# A nanobody against the strand surface of ribosomal protein bL21

The surface this nanobody covered on large ribosomal subunit protein bL21 was mostly β-strand, with a tyrosine and several aliphatic side chains bordered by glutamines and lysines. All the structures and binding outcomes here came from computation, and none was measured.

Target sequence: MYAIVEIAGKQFKVTKDLYIYTPKMDQEAGSSVSFDKILLLQNDQDIQVGDPTVAGAKIEGKVIEHVKGDKIIVFKRKRRKGYKTKQGHRQGYTKVLIQNILR

Starting nanobody (VHH): EVQLVESGGGLVQAGGSLRLFCAASGFPLEYLLIAWLRQAPGKRREWVALIEDDGTTKYADSVKDRFTISRDNAKNTVSLQMNSLKPEDTAIYFCARFVTSGFTLWGQGTQVTVSS

Structure prediction before any mutation:
């Protein structure tokens, strides 16, 4: 059984007990979260394709931690008189455990 | 810009065959989940056939053994061979793309009409 779920504008193919890394979420580690933008459900011989989402379906998950990705260099340029330092920037992600795929 | 375009629809006699094409521009179809769906007048859109990211194919019971989905990576297309067509196959046929990152992309649809 798998689902295609939309989270923060991105699609994820998920199964029960999978860890995924989403764009940073506001919920704290240990919080329960749910996702209702299910675009496709596959369960052996059964396929449900959303129009645009699969009605009545949702995914339950748990926020595990918030992490930073690889560092990138961001050059700030607003005005010449204010230029001081290069900024390092790391993209934020949220590790989520997929607990249940509900129909 | 990215898009999917369906083609190959038309009028056909019952028992006949058609081949539909879903052509992608702006991105490769290789290793994507592609689905064909159809919508008959006054009905909800229903799935017809699916080719998964690993190449596995699945079909709705109503079309199993009559329809074949396939992917041609060199032409960047997915096709739907439809054999033994019936009047109840009359619908607008859509292809849709699903990706691990991004959004679902739908084509505009191609009309298939099966006369008795």
């Amino acid at each position: 059984m798998y689902a295609i779920v939309e989270i923060a504008g991105k699609q994820f193919k998920v199964t029960k007990d999978l860890y995924i890394y989403t764009p940073k979420m506001d919920q704290e580690a240990g919080s329960s979260v749910s996702f209702d933008k299910i675009l496709l459900l596959q369960n052996d011989q059964d396929i449900q394709v959303g129009d645009p989402t699969v009605a009545g379906a949702k995914i339950e998950g748990k926020v595990i931690e918030h992490v930073k990705g690889d560092k990138i260099i961001v050059f700030k340029r607003k005005r010449r008189k204010g230029y001081k330092t290069k900024q390092g920037h790391r993209q934020g992600y949220t590790k989520v455990l997929i607990q249940n795929i509900l129909r | 810009e990215v898009q999917l375009v369906e083609s190959g629809g038309g009028l056909v006699q019952a028992g006949g065959s058609l081949r539909l094409f879903c052509a992608a521009s702006g991105f490769p179809l290789e290793y994507l989940l592609i689905a064909w769906l159809r919508q008959a007048p006054g009905k909800r859109r229903e799935w017809v056939a699916l080719i998964e990211d690993d190449g596995t194919t699945k079909y709705a019971d109503s079309v199993k053994d009559r329809f074949t989905i396939s992917r041609d990576n060199a032409k960047n297309t997915v096709s739907l061979q439809m054999n033994s067509l019936k009047p109840e196959d009359t619908a607008i046929y859509f292809c849709a793309r699903f990706v691990t990152s991004g959004f679902t992309l739908w084509g505009q649809g191609t009309q298939v009409t099966v006369s008795s």

Numbering runs sequentially along each chain, with no antibody scheme. In the starting model, the binder's CDR1 residue Leu33 and CDR2 residue Glu52 met target Tyr2, and Asp53 formed a salt bridge with target Lys13. Framework residues Leu37 and Trp47 covered target Val49, with Trp47 also reaching Ile47. CDR3 spanned the target's Leu39, Leu40, Val49 and Gln11.

Each variant was built on and compared with the parent, meaning the best design up to that point. All mutations were in the binder.

## CDR3 along target Gln11

When Gly102Asp was modeled, the complex was essentially unaffected. The CDR3 glycine had grazed target Gly9, Lys10 and Gln11, while the aspartate only grazed Gln11. Its charge found no steady partner, and the mutation was not kept.

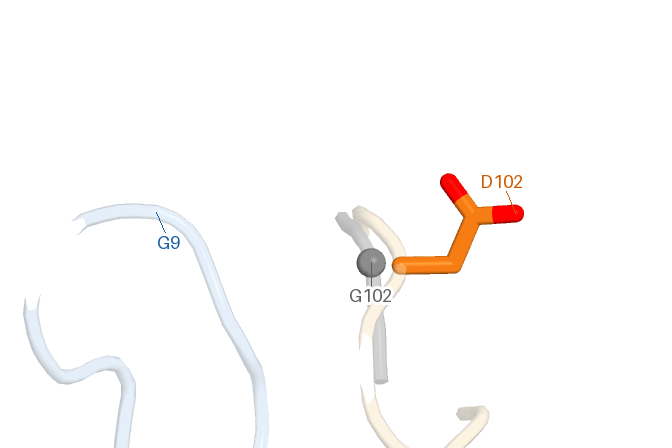
Gly102Asp near target Gly9, with the old side chain in gray, the new one in orange and target residues in blue. The close-ups each come from a single predicted structure, whose polar contacts are dashed; the description keeps to bonds found in a majority of the models.

With Thr104Val in the parent, predicted binding declined. The threonine had hydrogen-bonded to target Gln11, and the variant could not be placed reliably on the target. Valine is nearly the same shape but has a methyl in place of the hydroxyl, so the polar group was probably what mattered. Thr104 stayed.

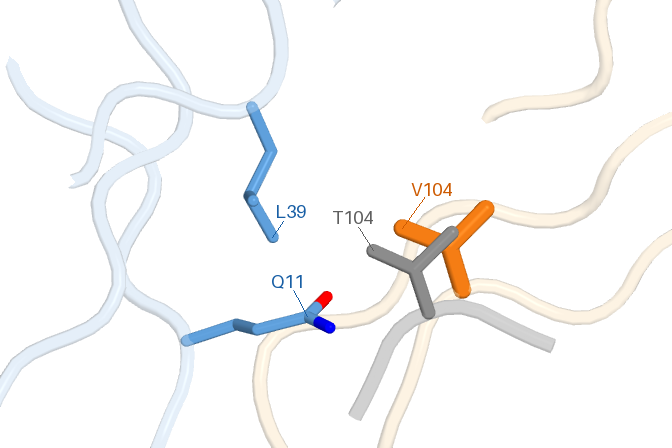
Thr104Val with target Gln11 and Leu39.

Swapping in Phe103Leu did not appreciably alter predicted binding. Both side chains only skimmed target Gln11, which suggested that the aromatic ring contributed little to the interface. The parent was unchanged.

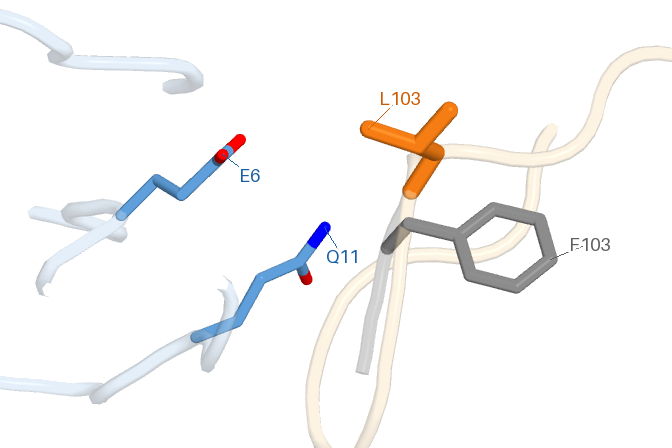
Phe103Leu with target Glu6 and Gln11.

The complex bearing Ser101His was likely no different in stability from the parent's. Serine had lightly brushed target Lys10 and Gln11, whereas histidine lay against Phe12 and formed a backbone-to-backbone hydrogen bond with Gln11. The added contacts brought no clear gain, and serine was retained.

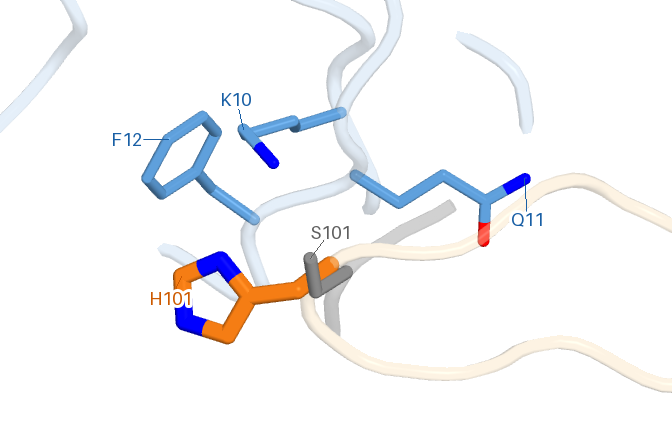
Ser101His with target Lys10, Gln11 and Phe12.

## The hydrophobic patch and target Tyr2

Here was the deal with Leu50Arg plus Phe98His: the variant was predicted to bind worse. In CDR2, Leu50 had sat at the edge of target Tyr2, Leu40 and Ile47, and in CDR3, Phe98 had rested on Leu39, Leu40 and Val49. The variant gave no dependable binding pose. Both mutations brought polar groups to a greasy surface, where shedding water is costly, but either could have been responsible. Neither was kept.

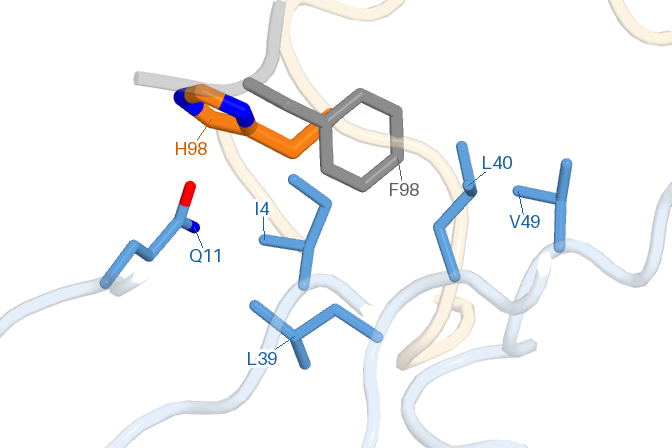
Phe98His with target Ile4, Gln11, Leu39, Leu40 and Val49, the variant overlaid on the parent's pose.

When Leu33Trp and Leu50Val were modeled together, the complex was destabilized. Leu33 had leaned on target Tyr2, with Leu50 nearby, and the variant's position on the target was uncertain. Tryptophan may have crowded the tyrosine, or the shorter valine may have left a gap. Both leucines stayed.

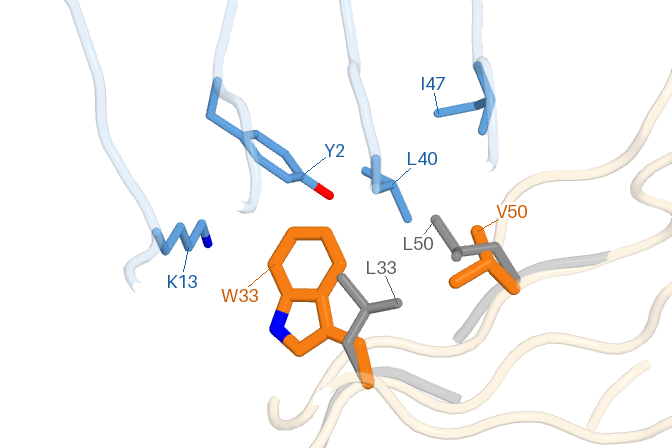
Leu33Trp and Leu50Val with target Tyr2, Lys13, Leu40 and Ile47, the variant overlaid on the parent's pose.

Introducing Glu52Leu lowered predicted binding. The glutamate had both lain against target Tyr2 and hydrogen-bonded to it, and no convincing pose emerged with leucine. A leucine can cover an aromatic ring but cannot accept a hydrogen bond from a phenol, which plausibly explained the loss. Glu52 remained.

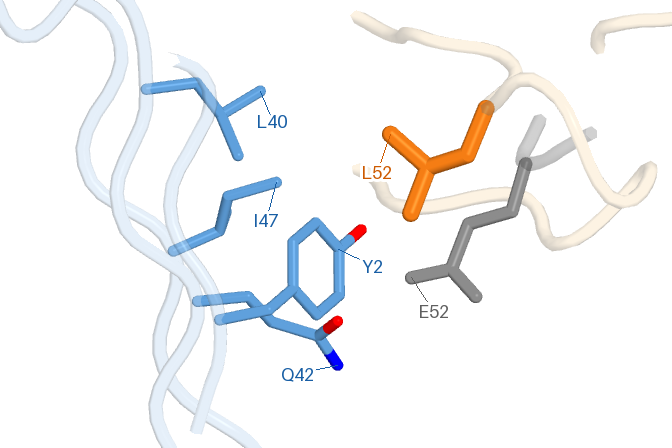
Glu52Leu with target Tyr2, Leu40, Gln42 and Ile47.

## The polar rim and nearby CDR2 positions

Swapped into the parent, Ser101Asp left predicted binding about where it was. Where serine had made only glancing contact, aspartate formed a salt bridge with target Lys10 and a backbone-to-backbone hydrogen bond with Gln11. Ion pairs at an exposed edge often barely repay the cost of displacing water, which may have applied here. The mutation was not carried forward.

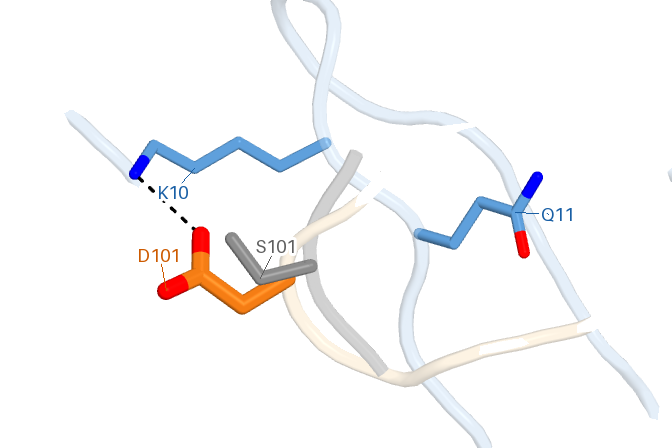
Ser101Asp with target Lys10 and Gln11.

The complex bearing Lys58Arg and Tyr59Leu was likely tighter than the parent's. In CDR2, Lys58 had lain against target Gln42 and Ile47, and Arg58 kept the Gln42 contact. Position 59 had no steady target contact as either residue. Arginine's broad guanidinium group can suit a polar rim, and Leu59 might have acted indirectly, but the contacts did not explain the gain or say which mutation earned it. This variant became the parent.

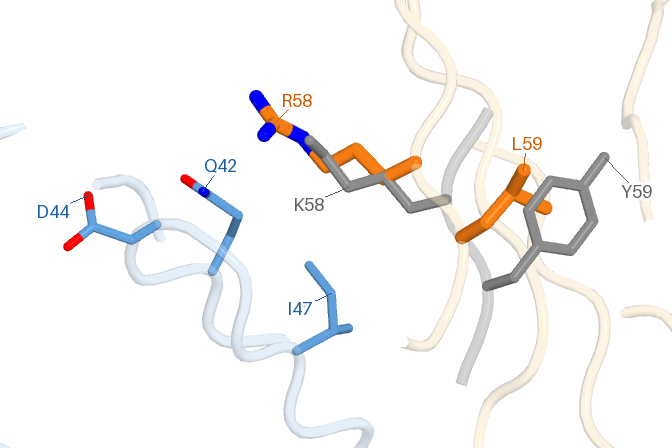
Lys58Arg and Tyr59Leu with target Gln42, Asp44 and Ile47.

As for Leu50Gln plus Phe103Arg, that variant was predicted to bind far worse and had no trustworthy pose. Leu50 had lightly touched target Tyr2, Leu40 and Ile47, and Phe103 had skimmed Gln11. An amide beside the hydrophobic patch was a reasonable suspect, though the new charge in CDR3 could also have been to blame. Every substitution at position 50 so far had come with a second mutation, so its own effect stayed unresolved. Both changes were dropped.

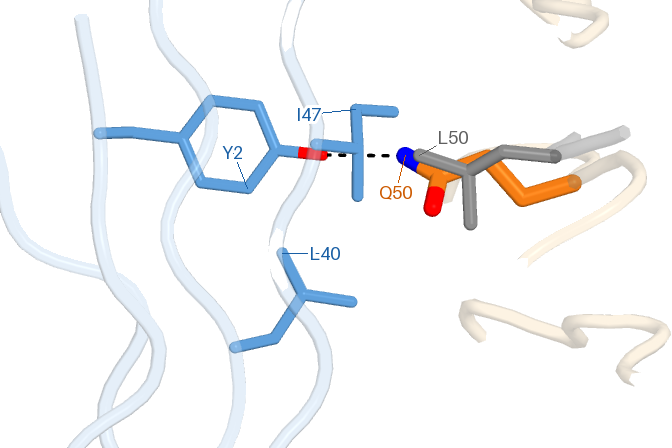
Leu50Gln with target Tyr2, Leu40 and Ile47.

When Glu52Leu was modeled again, now on the parent carrying Arg58 and Leu59, the complex was strongly destabilized. Leucine again removed the group that had hydrogen-bonded to target Tyr2, and again the binder had no settled placement. A loss in both backgrounds strengthened the case for a polar partner at this tyrosine, and Glu52 stayed.

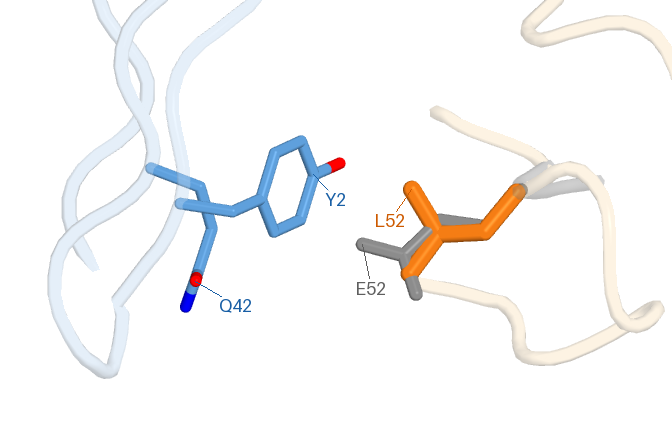
Glu52Leu with target Tyr2 and Gln42, the variant overlaid on the parent's pose.

## The CDR3 backbone and flanking contacts

With Phe103Pro in the parent, predicted binding improved. Proline only skimmed target Gln11, as phenylalanine had, but the binder's Phe98 gained a contact with target Ile4. Since leucine at 103 had made no difference, simply removing the aromatic ring seemed an unlikely cause. Proline's restricted backbone may instead have shaped CDR3 so that Phe98 sat better. Pro103 joined the parent.

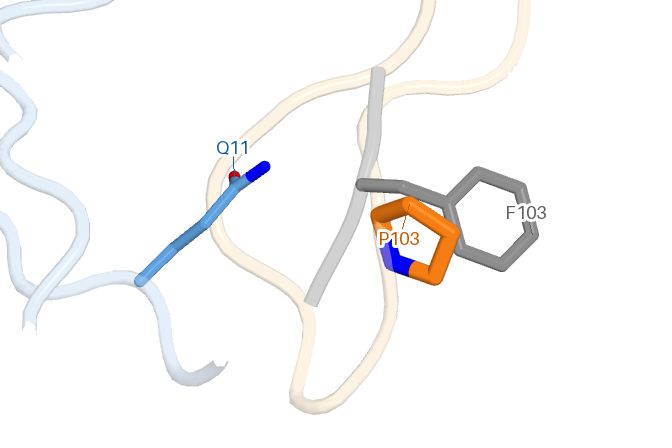
Phe103Pro with target Gln11.

Swapping in Arg58Gln and Thr104Pro severely impaired predicted binding. In this parent, Arg58 had rested on target Gln42 and hydrogen-bonded to the Asp44 backbone, while Thr104 had hydrogen-bonded to Gln11. The variant could not be positioned with confidence. Losing the threonine hydroxyl fitted the Thr104Val result, but the shorter, neutral Gln58 or the strain of consecutive prolines could have contributed. Neither mutation was kept.

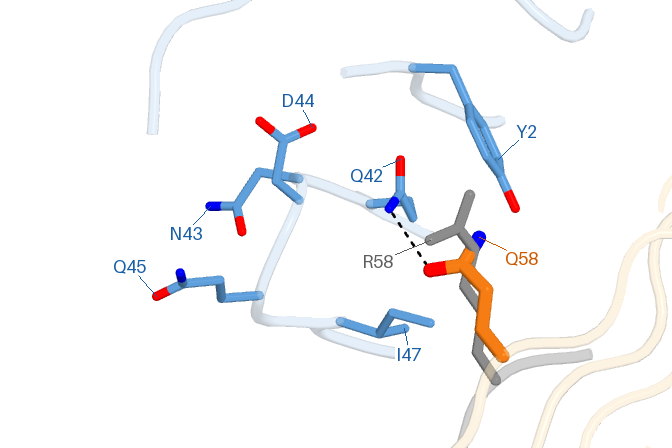
Arg58Gln with target Tyr2, Gln42, Asn43, Asp44, Gln45 and Ile47.

The complex bearing Gly102Tyr was likely looser than the parent's. Tyrosine, like glycine, only grazed target Gln11. The binder's Ser101 gained a backbone hydrogen bond with Gln11, but Phe98 lost its contacts with target Leu39 and Val49. Aspartate had been tolerated here in the starting design, so the trouble may have been the bulky ring shifting the loop and giving up hydrophobic packing. Gly102 stayed.

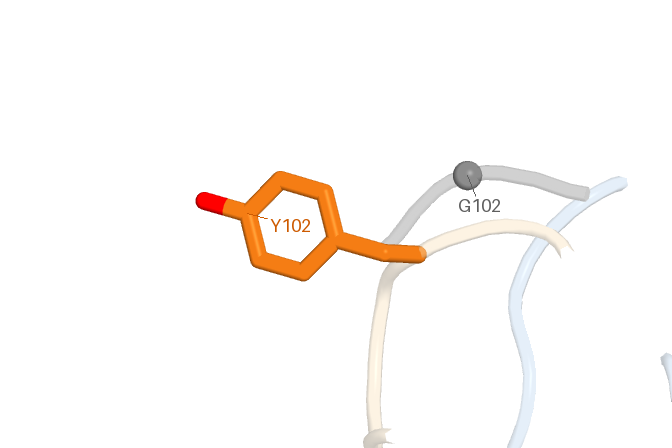
Gly102Tyr, with no target residue near enough to be drawn.

## Around target Ile4 and Gln11

The story with Leu33Asn was that it was predicted to bind worse. The CDR1 leucine had covered target Tyr2 and Ile4, while asparagine hydrogen-bonded to Tyr2 and kept contact with Ile4. The new bond apparently did not make up for losing a nonpolar surface against the ring and placing an amide beside isoleucine. Leu33 was retained.

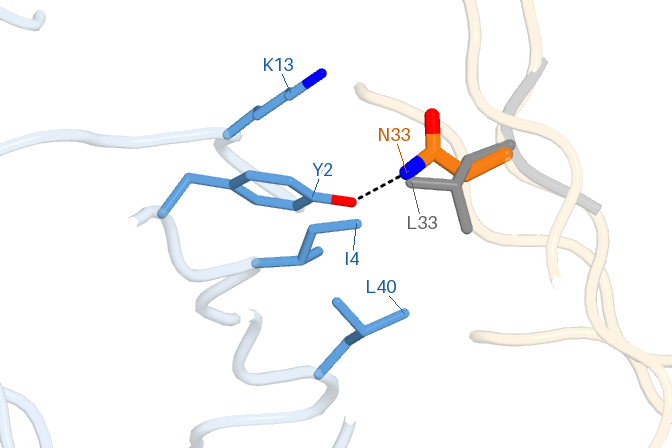
Leu33Asn with target Tyr2, Ile4, Lys13 and Leu40.

When Val99Asn was modeled, the complex was greatly stabilized. Both residues made a backbone hydrogen bond to target Gln11, and the only other contact change was the loss of the bond from the binder's Arg58 to the target's Asp44 backbone. The contacts therefore did not account for so large a gain. Asparagine allows backbone angles that β-branched valine disfavors, so it may have relaxed the loop. This variant became the parent.

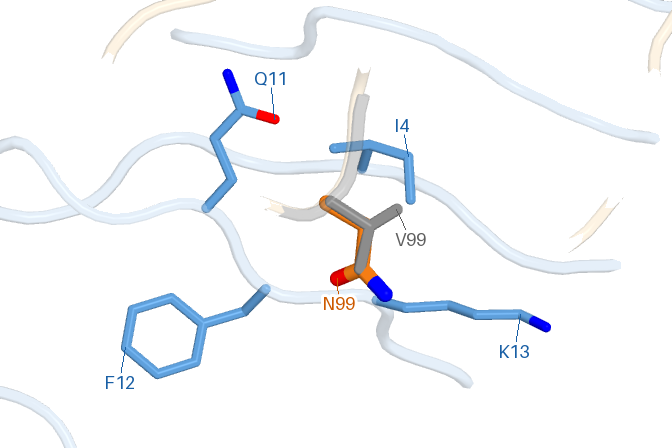
Val99Asn with target Ile4, Gln11, Phe12 and Lys13.

Introducing Asn99Pro reduced predicted binding. Proline lay against target Gln11 and Phe12, but the backbone hydrogen bond to Gln11 was gone. The rest of the interface shifted too: the binder's Leu33 moved from Ile4 to Leu40, Phe98 and Trp106 lost Val49, Trp47 gained it, and Arg58 reached Ile47. Proline has a constrained backbone with no NH, which probably disrupted the pairing that both valine and asparagine had allowed. Asn99 stayed.

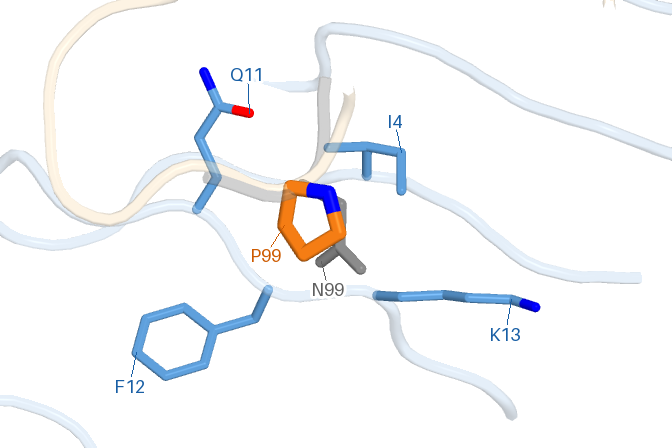
Asn99Pro with target Ile4, Gln11, Phe12 and Lys13.

## The whole interface

The best design overall carried Lys58Arg, Tyr59Leu, Val99Asn and Phe103Pro. It was predicted to bind far better than the starting nanobody, and its interface was modeled with confidence.

Final sequence: EVQLVESGGGLVQAGGSLRLFCAASGFPLEYLLIAWLRQAPGKRREWVALIEDDGTTRLADSVKDRFTISRDNAKNTVSLQMNSLKPEDTAIYFCARFNTSGPTLWGQGTQVTVSS

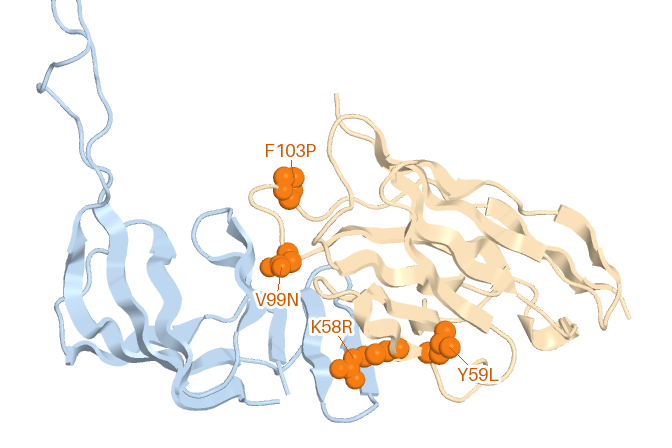
The final complex, with the target in pale blue, the binder in pale orange and the side chains that differ from the start as orange spheres.

The predictions favored nonpolar cover for the target's Ile4, Leu39, Leu40, Ile47 and Val49. The binder supplied it through Phe98, supported by Leu33, Leu37, Trp47, Leu50 and Trp106. Target Tyr2 was best served by a leucine at 33 and a hydrogen-bonding glutamate at 52. At the rim, Asp53 paired with target Lys13 and Arg58 met Gln42, although Asp53 was never varied and Arg58 was never tested alone.

Along target Gln11, the models favored a hydroxyl at binder position 104, backbone hydrogen bonds from Asn99 and Thr100, and a proline at 103. Extra contacts from position 101 offered no clear advantage. The predictions argued against removing the polar groups at 52 and 104, putting proline at 99 or a bulky ring at 102, and replacing Leu33 with a small polar residue. Polar residues at 50 and 98 also looked risky, though that evidence came only from double mutants.